Scientist: The site on our target, the chemotaxis protein CheW, mixes nonpolar side chains with exposed backbone and charged loops. How does a minibinder cover the greasy parts while satisfying the polar groups among them?

The target sequence is: MTKDLNRSAKTLTVVALRLGERIFAIETSAVLEILSPIPVTRVPHGGAFAQGVINVRGGVVPLADLRVIFSIPTPPVDENTRVLVLQMPIENELITVGVSADEVREVVTIDCDRIEPLPPTGTIWPADYVRGLVQGPEGITILPDLNNIFAAHIATANAL

The starting binder is: GLRVLNLKEHFFFVNRNARRTVKALENFLRSDDLTEFVEIDGEFVLEFVKHGGETYLTVYEIQ

Backbone model:
């Protein structure tokens, strides 16, 4: 009874995507567009994370691979492969970046009360890279912390 | 001399110069050249290379 007295549940609207065998979710507010794969101009010193740049409607956008961050093998490109063009603030600047996905699924609304923290042990992922986990109909859905991921990996990949 | 931008500098540069970079890339792709350098604002150089069926971009800061 008492837990139903406060019905103002906060929600999050996300697009679900598959990276390897994992389901991830990104806030729709960060997604500018979803595209079929386009030719990549490579960056010789970008490592596995910084795949290169792509031409999005007459402007280059850097392309990064979140699968590298989460230690997920990259499958071959196929008919389900997509690029999500994202925009987020990093270091007081609005940054546009593309990320590859093995499949883009449905837009769903997540009840924030159902988001669980990443366990402090037993995972190989830095806790700072995950906003939380949500049980979905197809198993655990991972909410990445895109700002922390990009900020950290841009800083740590200074070997260019 | 020329210093290769680190990854952070690269991401910010590409975002700030998106349309000029794509214009330079498209010009390079249409050409028969295997290598091209394009100066941006007296501060940066874009290096384009065709090698092994791939196209590469390196961004340098002019020091």
């Amino acid at each position: 009874m008492t837990k139903d007295l406060n019905r103002s549940a906060k929600t999050l609207t996300v697009v679900a995507l598959r990276l390897g065998e994992r389901i991830f979710a990104i806030e729709t507010s960060a997604v500018l567009e979803i595209l079929s794969p386009i030719p990549v101009t490579r960056v010789p010193h970008g490592g596995a994370f910084a795949q290169g740049v792509i031409n999005v409607r007459g402007g280059v956008v850097p392309l990064a691979d979140l699968r590298v961050i989460f230690s997920i093998p990259t499958p071959p490109v196929d008919e389900n492969t997509r690029v999500l063009v994202l925009q987020m603030p990093i270091e007081n600047e609005l940054i546009t970046v593309g990320v590859s996905a093995d499949e883009v699924r449905e837009v769903v609304t997540i009840d924030c009360d159902r988001i669980e923290p990443l366990p402090p042990t037993g995972t190989i992922w830095p806790a700072d890279y995950v906003r939380g986990l949500v049980q979905g109909p197809e198993g655990i859905t991972i909410l990445p912390d895109l700002n922390n991921i990009f900020a950290a990996h841009i800083a740590t990949a200074n070997a260019l | 001399g020329l210093r290769v931008l680190n990854l952070k500098e690269h991401f910010f540069f590409v975002n700030r110069n998106a349309r000029r970079t794509v214009k330079a890339l498209e010009n390079f792709l249409r050409s028969d050249d295997l290598t091209e350098f394009v100066e941006i604002d007296g501060e940066f150089v874009l290096e384009f290379v065709k090698h092994g069926g791939e196209t590469y971009l390196t961004v340098y800061e002019i020091q």

Colleague: It lays its first helix across the site and pairs its fourth strand with a target loop. All the structures and binding effects we discuss come from computation rather than measurement. Each step changes the current lead, meaning the best design so far.

Scientist: Start with F11L, in the binder's helix. Is it positive, negative or null for affinity?

Colleague: Negative, most likely. Binder Phe11 rests against target Pro62, Phe150 and Ile154. Leucine keeps Pro62 and Ile154 and picks up target Ile95, but loses Phe150. The aromatic ring probably fills this nonpolar patch better, and the starting design remains the current lead.

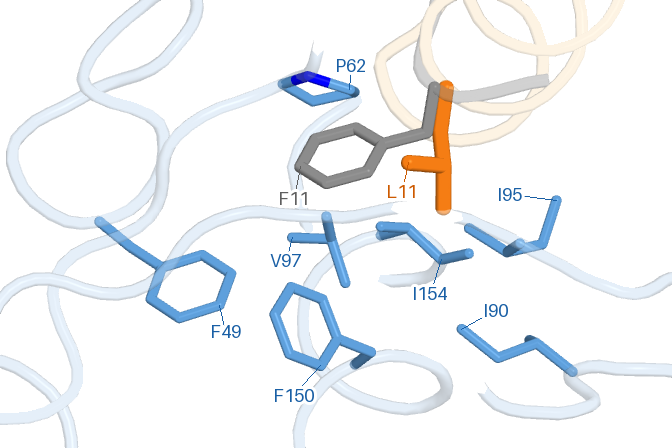
F11L is shown with the old side chain gray, the new one orange and target residues blue, including Pro62, Ile95, Phe150 and Ile154. Dashes in these pictures mark polar contacts in a single prediction; the discussion ignores those that don't recur across predictions.

Scientist: Does N6T, in the loop before that helix, lose or gain affinity?

Colleague: It gains predicted affinity. Binder Asn6 only grazes target Asn158 and Leu160, whereas threonine sits against Asn158 and hydrogen-bonds to it. Binder Phe11 also gains contact with target Ala50. A short, branched polar side chain may seat this loop better. Thr6 is carried forward.

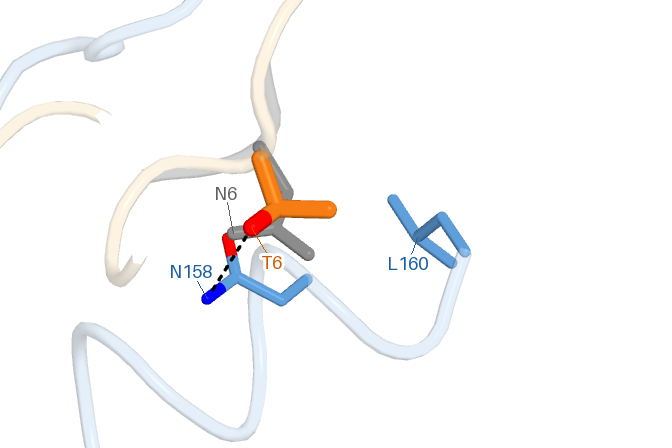
N6T is shown beside target Asn158 and Leu160.

Scientist: Is binding preserved, improved or reduced following L25H, late in the helix?

Colleague: Greatly reduced, by prediction, so leucine stays. Binder Leu25 leans on target Thr41, but the histidine variant cannot be placed reliably on the target, leaving its contacts unknown. A rigid, more polar ring may fit poorly where leucine meets the threonine.

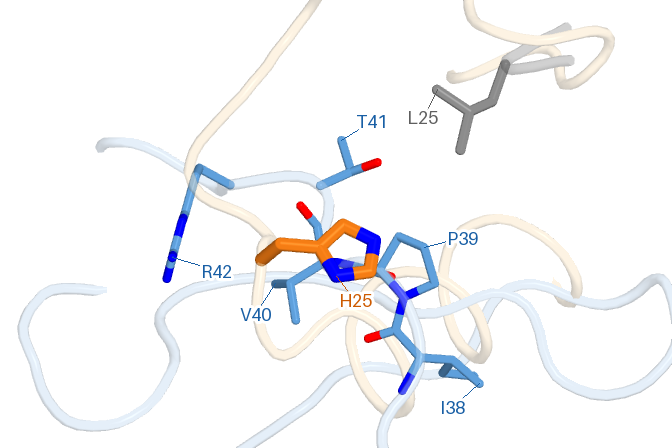
L25H is laid onto the earlier design's pose, near target Val40, Thr41 and Arg42.

Scientist: Does binding rise after T21I, also in the helix?

Colleague: Yes, it is predicted to rise, and Ile21 joins the current lead. Both side chains touch target Val60, but isoleucine offers it a wholly nonpolar surface, plausibly a better match than threonine with its hydroxyl. Binder Val14 also gains contact with target Val53.

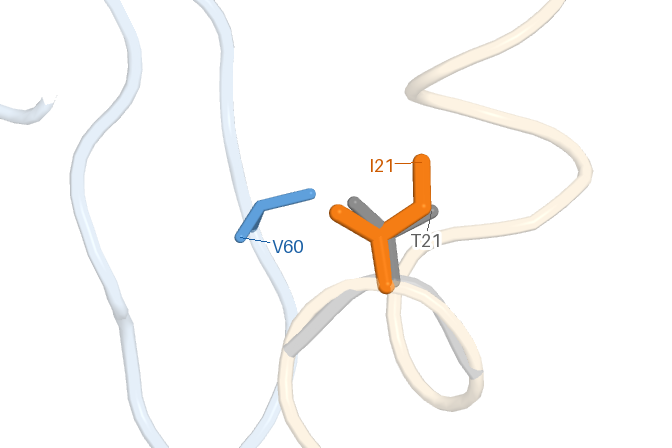
T21I is shown beside target Val60.

Scientist: Does L7A, at the start of the helix, hurt or help?

Colleague: It hurts predicted binding badly. Binder Leu7 spans target Ala50, Ile154 and Ala157, while alanine reaches only Ala157. Target His45 loses its contact with binder Val4 and its hydrogen bond with the backbone of binder Leu5. Binder Phe11 trades target Ala50 for Ile95. Leucine seems to anchor this whole end, and it stays.

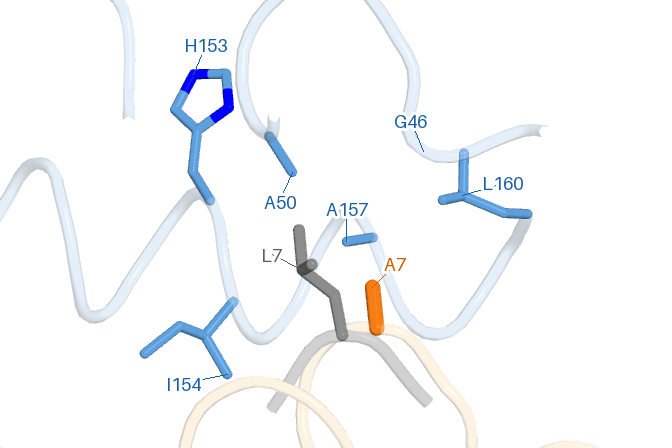
L7A is shown among target residues including Ala50, Ile154 and Ala157.

Scientist: How would you rate the helix substitution L25F: positive, negative or null?

Colleague: Strongly negative, most likely, so Leu25 stays. Phenylalanine still meets target Thr41, while binder Thr55 switches from resting against that threonine to hydrogen-bonding with it. Those contacts hardly explain so large a drop. Since histidine also fares badly, I suspect the position suits leucine's shape better than a flat ring.

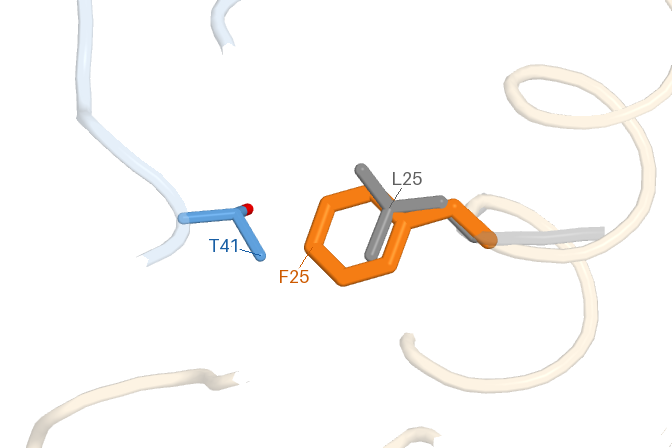
L25F is shown beside target Thr41.

Scientist: Tell me whether V4L, in the binder's first strand, loses or gains affinity.

Colleague: Neither gain nor loss is predicted. Valine and leucine both touch target His45, and the extra carbon finds no new partner. The current lead keeps Val4.

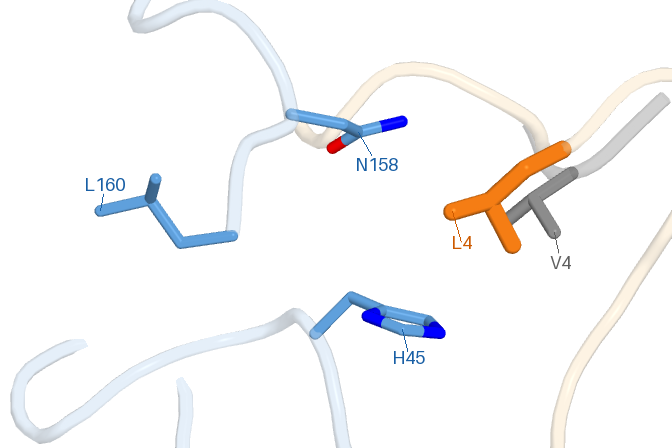
V4L is shown with target His45, Asn158 and Leu160.

Scientist: With Y56P, in the fourth strand, is binding preserved, improved or reduced?

Colleague: Sharply reduced in the prediction, so Tyr56 stays. Proline still touches target Arg42 and Pro44, as tyrosine does. However, binder Thr55 loses contact with target Thr41, binder Leu7 with target Ala157, and binder Leu5 loses its backbone hydrogen bond to target His45. A new one from Leu7 to target Asn158 apparently cannot compensate. Proline restricts the backbone and lacks an amide hydrogen, so it may distort the strand.

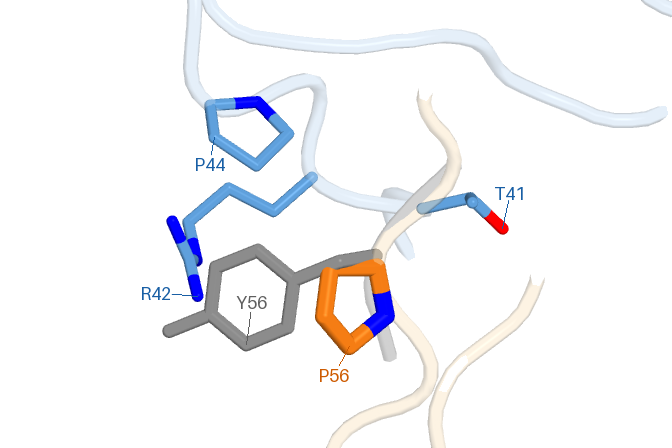
Y56P is shown with target Thr41, Arg42 and Pro44.

Scientist: Does binding rise with Y56K at the same position?

Colleague: No, it is expected to fall. Lysine keeps target Pro44 but loses Arg42, and binder Thr55 again loses target Thr41. Tyrosine offers arginine a broad ring to lie against, whereas lysine brings a like charge that may repel it. Tyrosine is retained.

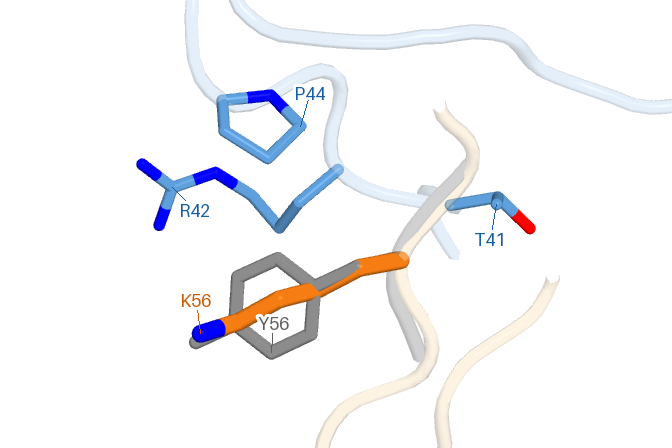
Y56K is shown with target Thr41, Arg42 and Pro44.

Scientist: Say whether E26D, late in the helix, hurts or helps.

Colleague: Neither, as computed. Binder Glu26 only brushes target Asn55, and aspartate does the same. Shortening such a marginal side chain while keeping its charge seems to matter little. Glu26 remains.

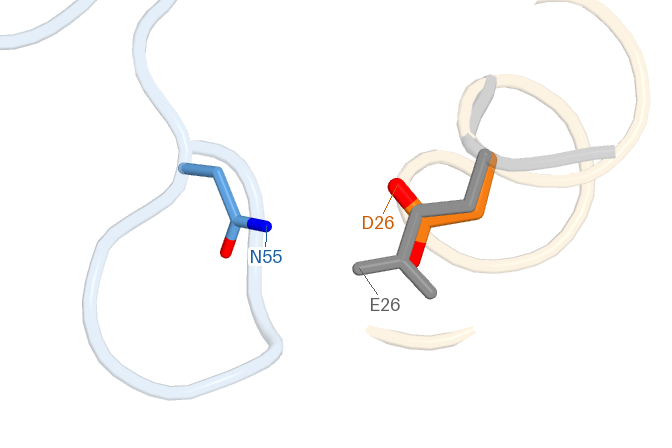
E26D is shown beside target Asn55.

Scientist: Is the helix substitution V22Y positive, negative or null for affinity?

Colleague: Null, most likely. Binder Val22 lies against target Asn55, Gly58, Gly59 and Val60, and tyrosine keeps all but Val60. The ring appears to be accommodated without adding anything useful, so this step leaves the current lead unchanged.

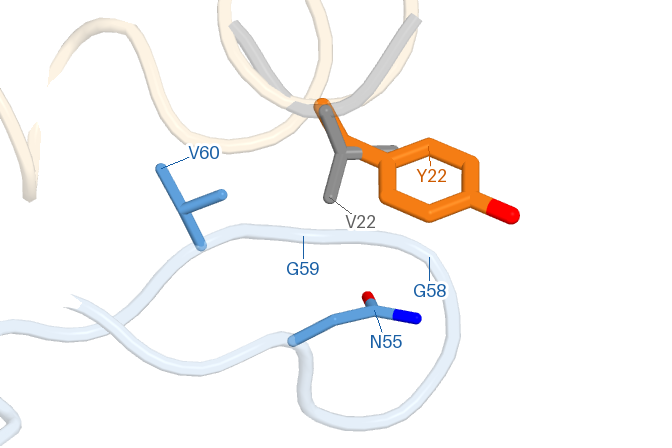
V22Y is shown with target Asn55, Gly58, Gly59 and Val60.

Scientist: Does V14I, in the middle of the helix, lose or gain affinity against the current lead?

Colleague: It loses predicted affinity. Both side chains meet target Val53, Val60, Val61 and Pro62, so the local contacts don't explain it. Farther away, binder Leu5 loses its backbone hydrogen bond to target His45. Perhaps the added carbon nudges a closely fitted helix. Val14 stays.

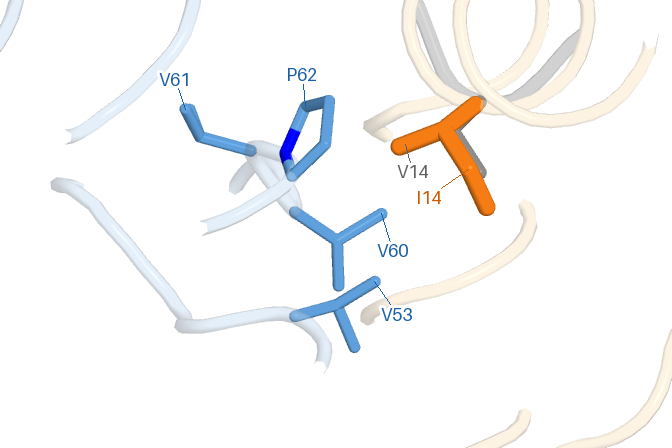
V14I is shown with target Val53, Val60, Val61 and Pro62.

Scientist: Does I21V, farther along the helix, preserve, improve or reduce binding?

Colleague: Modelled binding is preserved, and the current lead keeps Ile21. Valine still touches target Val60, which suggests that nonpolar character matters more here than length. Binder Val14 loses target Val53 and Val61 at no evident cost, so the Val53 contact probably doesn't explain the earlier gain from T21I.

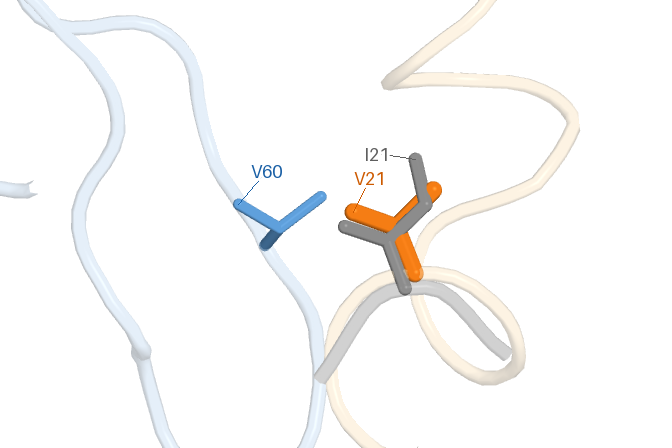
I21V is shown beside target Val60.

Scientist: Can you determine whether binding rises after the helix substitution E26Y?

Colleague: It falls, according to the prediction, so Glu26 stays. Glutamate's light touch on target Asn55 gives way to a tyrosine with no consistent partner. Binder Leu7 also loses target Ile154, and binder Phe11 loses target Ala50. The cost may come from a shift in how the helix sits.

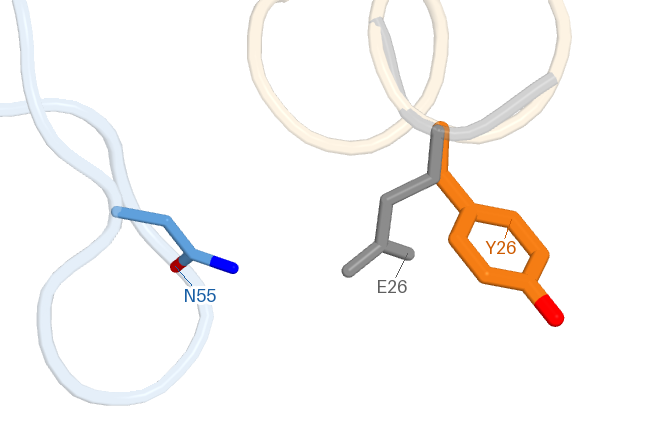
E26Y is shown beside target Asn55.

Scientist: Does A18L, midway along the helix, hurt or help?

Colleague: It is predicted to hurt a great deal. Binder Ala18 nestles against target Gly59 and Val60 and makes a backbone-to-backbone hydrogen bond with Val60. Leucine touches both but loses that bond, probably because its bulk holds the chains apart. Binder Leu5 also loses its bond to target His45, and binder Phe11 its contact with target Ala50. Alanine is kept.

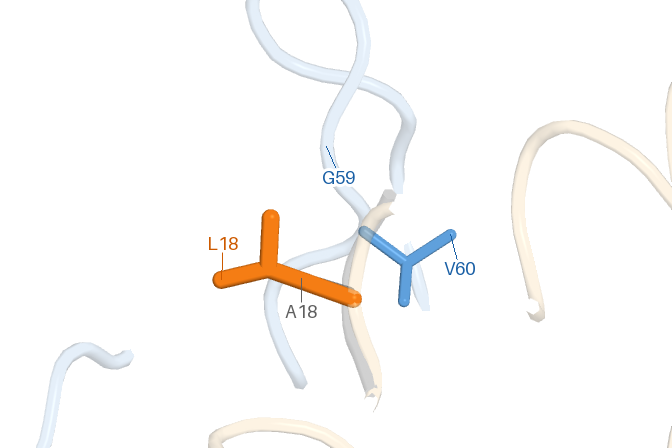
A18L is shown with target Gly59 and Val60.

Scientist: Rate N15Y, a helical turn earlier, as positive, negative or null.

Colleague: Strongly negative, most likely. Binder Asn15 lies against target Ile95 and hydrogen-bonds to the backbone of target Thr96. The tyrosine variant has no trustworthy bound arrangement, so I can only infer that a large ring cannot replace the compact amide serving that backbone. Asn15 stays.

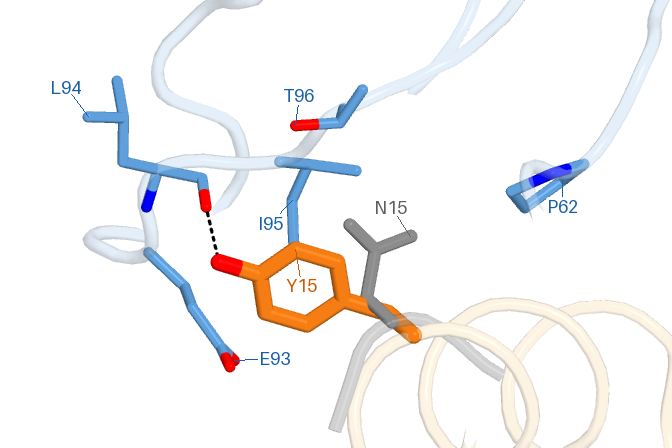
N15Y is shown among target residues including Pro62, Ile95 and Thr96.

Scientist: Is affinity lost or gained with V22A in the helix?

Colleague: Gained, by prediction, and Ala22 enters the current lead. Alanine keeps target Gly58 and Gly59 while giving up valine's contacts with Asn55 and Val60, and binder Val14 loses target Val53. A methyl group may sit more comfortably against the glycines. Still, tyrosine is tolerated here, so neither size alone nor the contacts explain the gain.

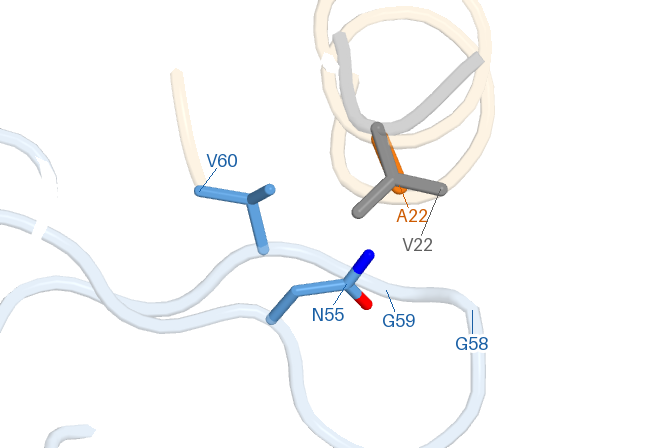
V22A is shown with target Asn55, Gly58, Gly59 and Val60.

Scientist: Does binding rise after V14P, in mid-helix?

Colleague: No, computed binding falls steeply, so Val14 stays. Valine sits against target Val60, Val61 and Pro62, while proline only skims Val53, Val60 and Pro62. Binder Phe11 gains target Phe49 and Ala64, and binder Leu7 loses target Ala50. Proline interrupts helical hydrogen bonding and may bend the helix out of position.

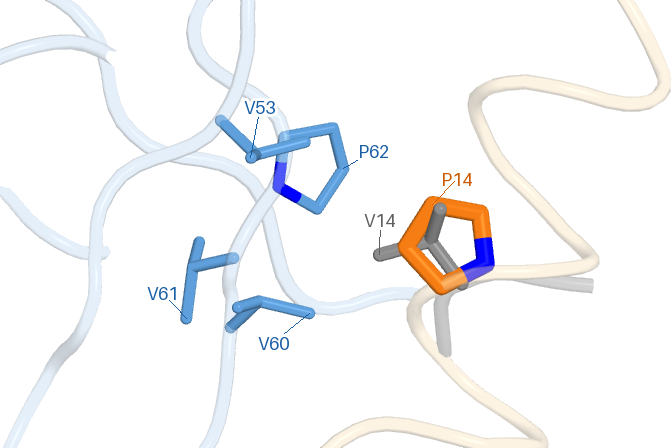
V14P is shown with target Val53, Val60, Val61 and Pro62.

Scientist: Which design is best overall?

Colleague: The one carrying N6T, T21I and V22A. It is predicted to bind far better than the starting design, and its interface is modelled with confidence.

Its sequence is: GLRVLTLKEHFFFVNRNARRIAKALENFLRSDDLTEFVEIDGEFVLEFVKHGGETYLTVYEIQ

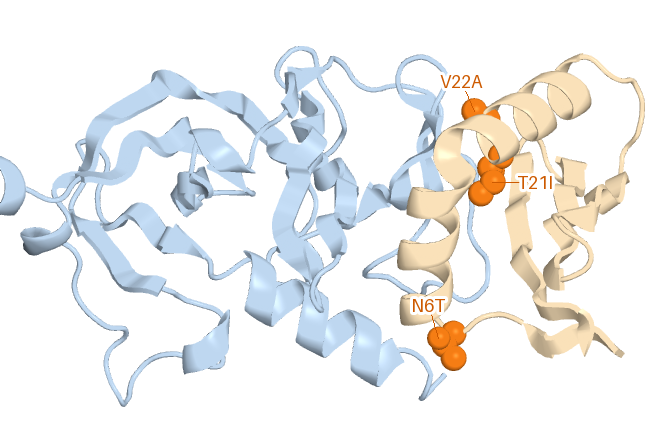
The whole final complex is shown with the target pale blue, the binder pale orange and the side chains changed by N6T, T21I and V22A as orange spheres.

Scientist: So what does this target want from a binder?

Colleague: The predictions favor a helix with a closely fitted nonpolar face. That means binder Leu7 reaching target Ala50 and Ala157, aromatic Phe11 against target Pro62, Phe150 and Ile154, and Leu25 against target Thr41. Around target Gly58 to Pro62, they favor valine at binder position 14, alanine at 18 and 22, and isoleucine or valine at 21.

They also favor compact polar side chains, with binder Thr6 beside target Asn158 and binder Asn15 bonded to the backbone of target Thr96. On the fourth strand, binder Tyr56 covers target Arg42 and Pro44 while its neighbours pair with the arginine's backbone. Binder Lys8, Arg16 and Glu54 form modelled salt bridges with target Glu91, Glu93 and Arg42 respectively, though no step tests their worth.

On the binder, the predictions argue against shrinking Leu7 or Phe11, enlarging Val14, Asn15 or Ala18, and placing rings at 25, tyrosine at 26, lysine at 56, or proline at 14 or 56.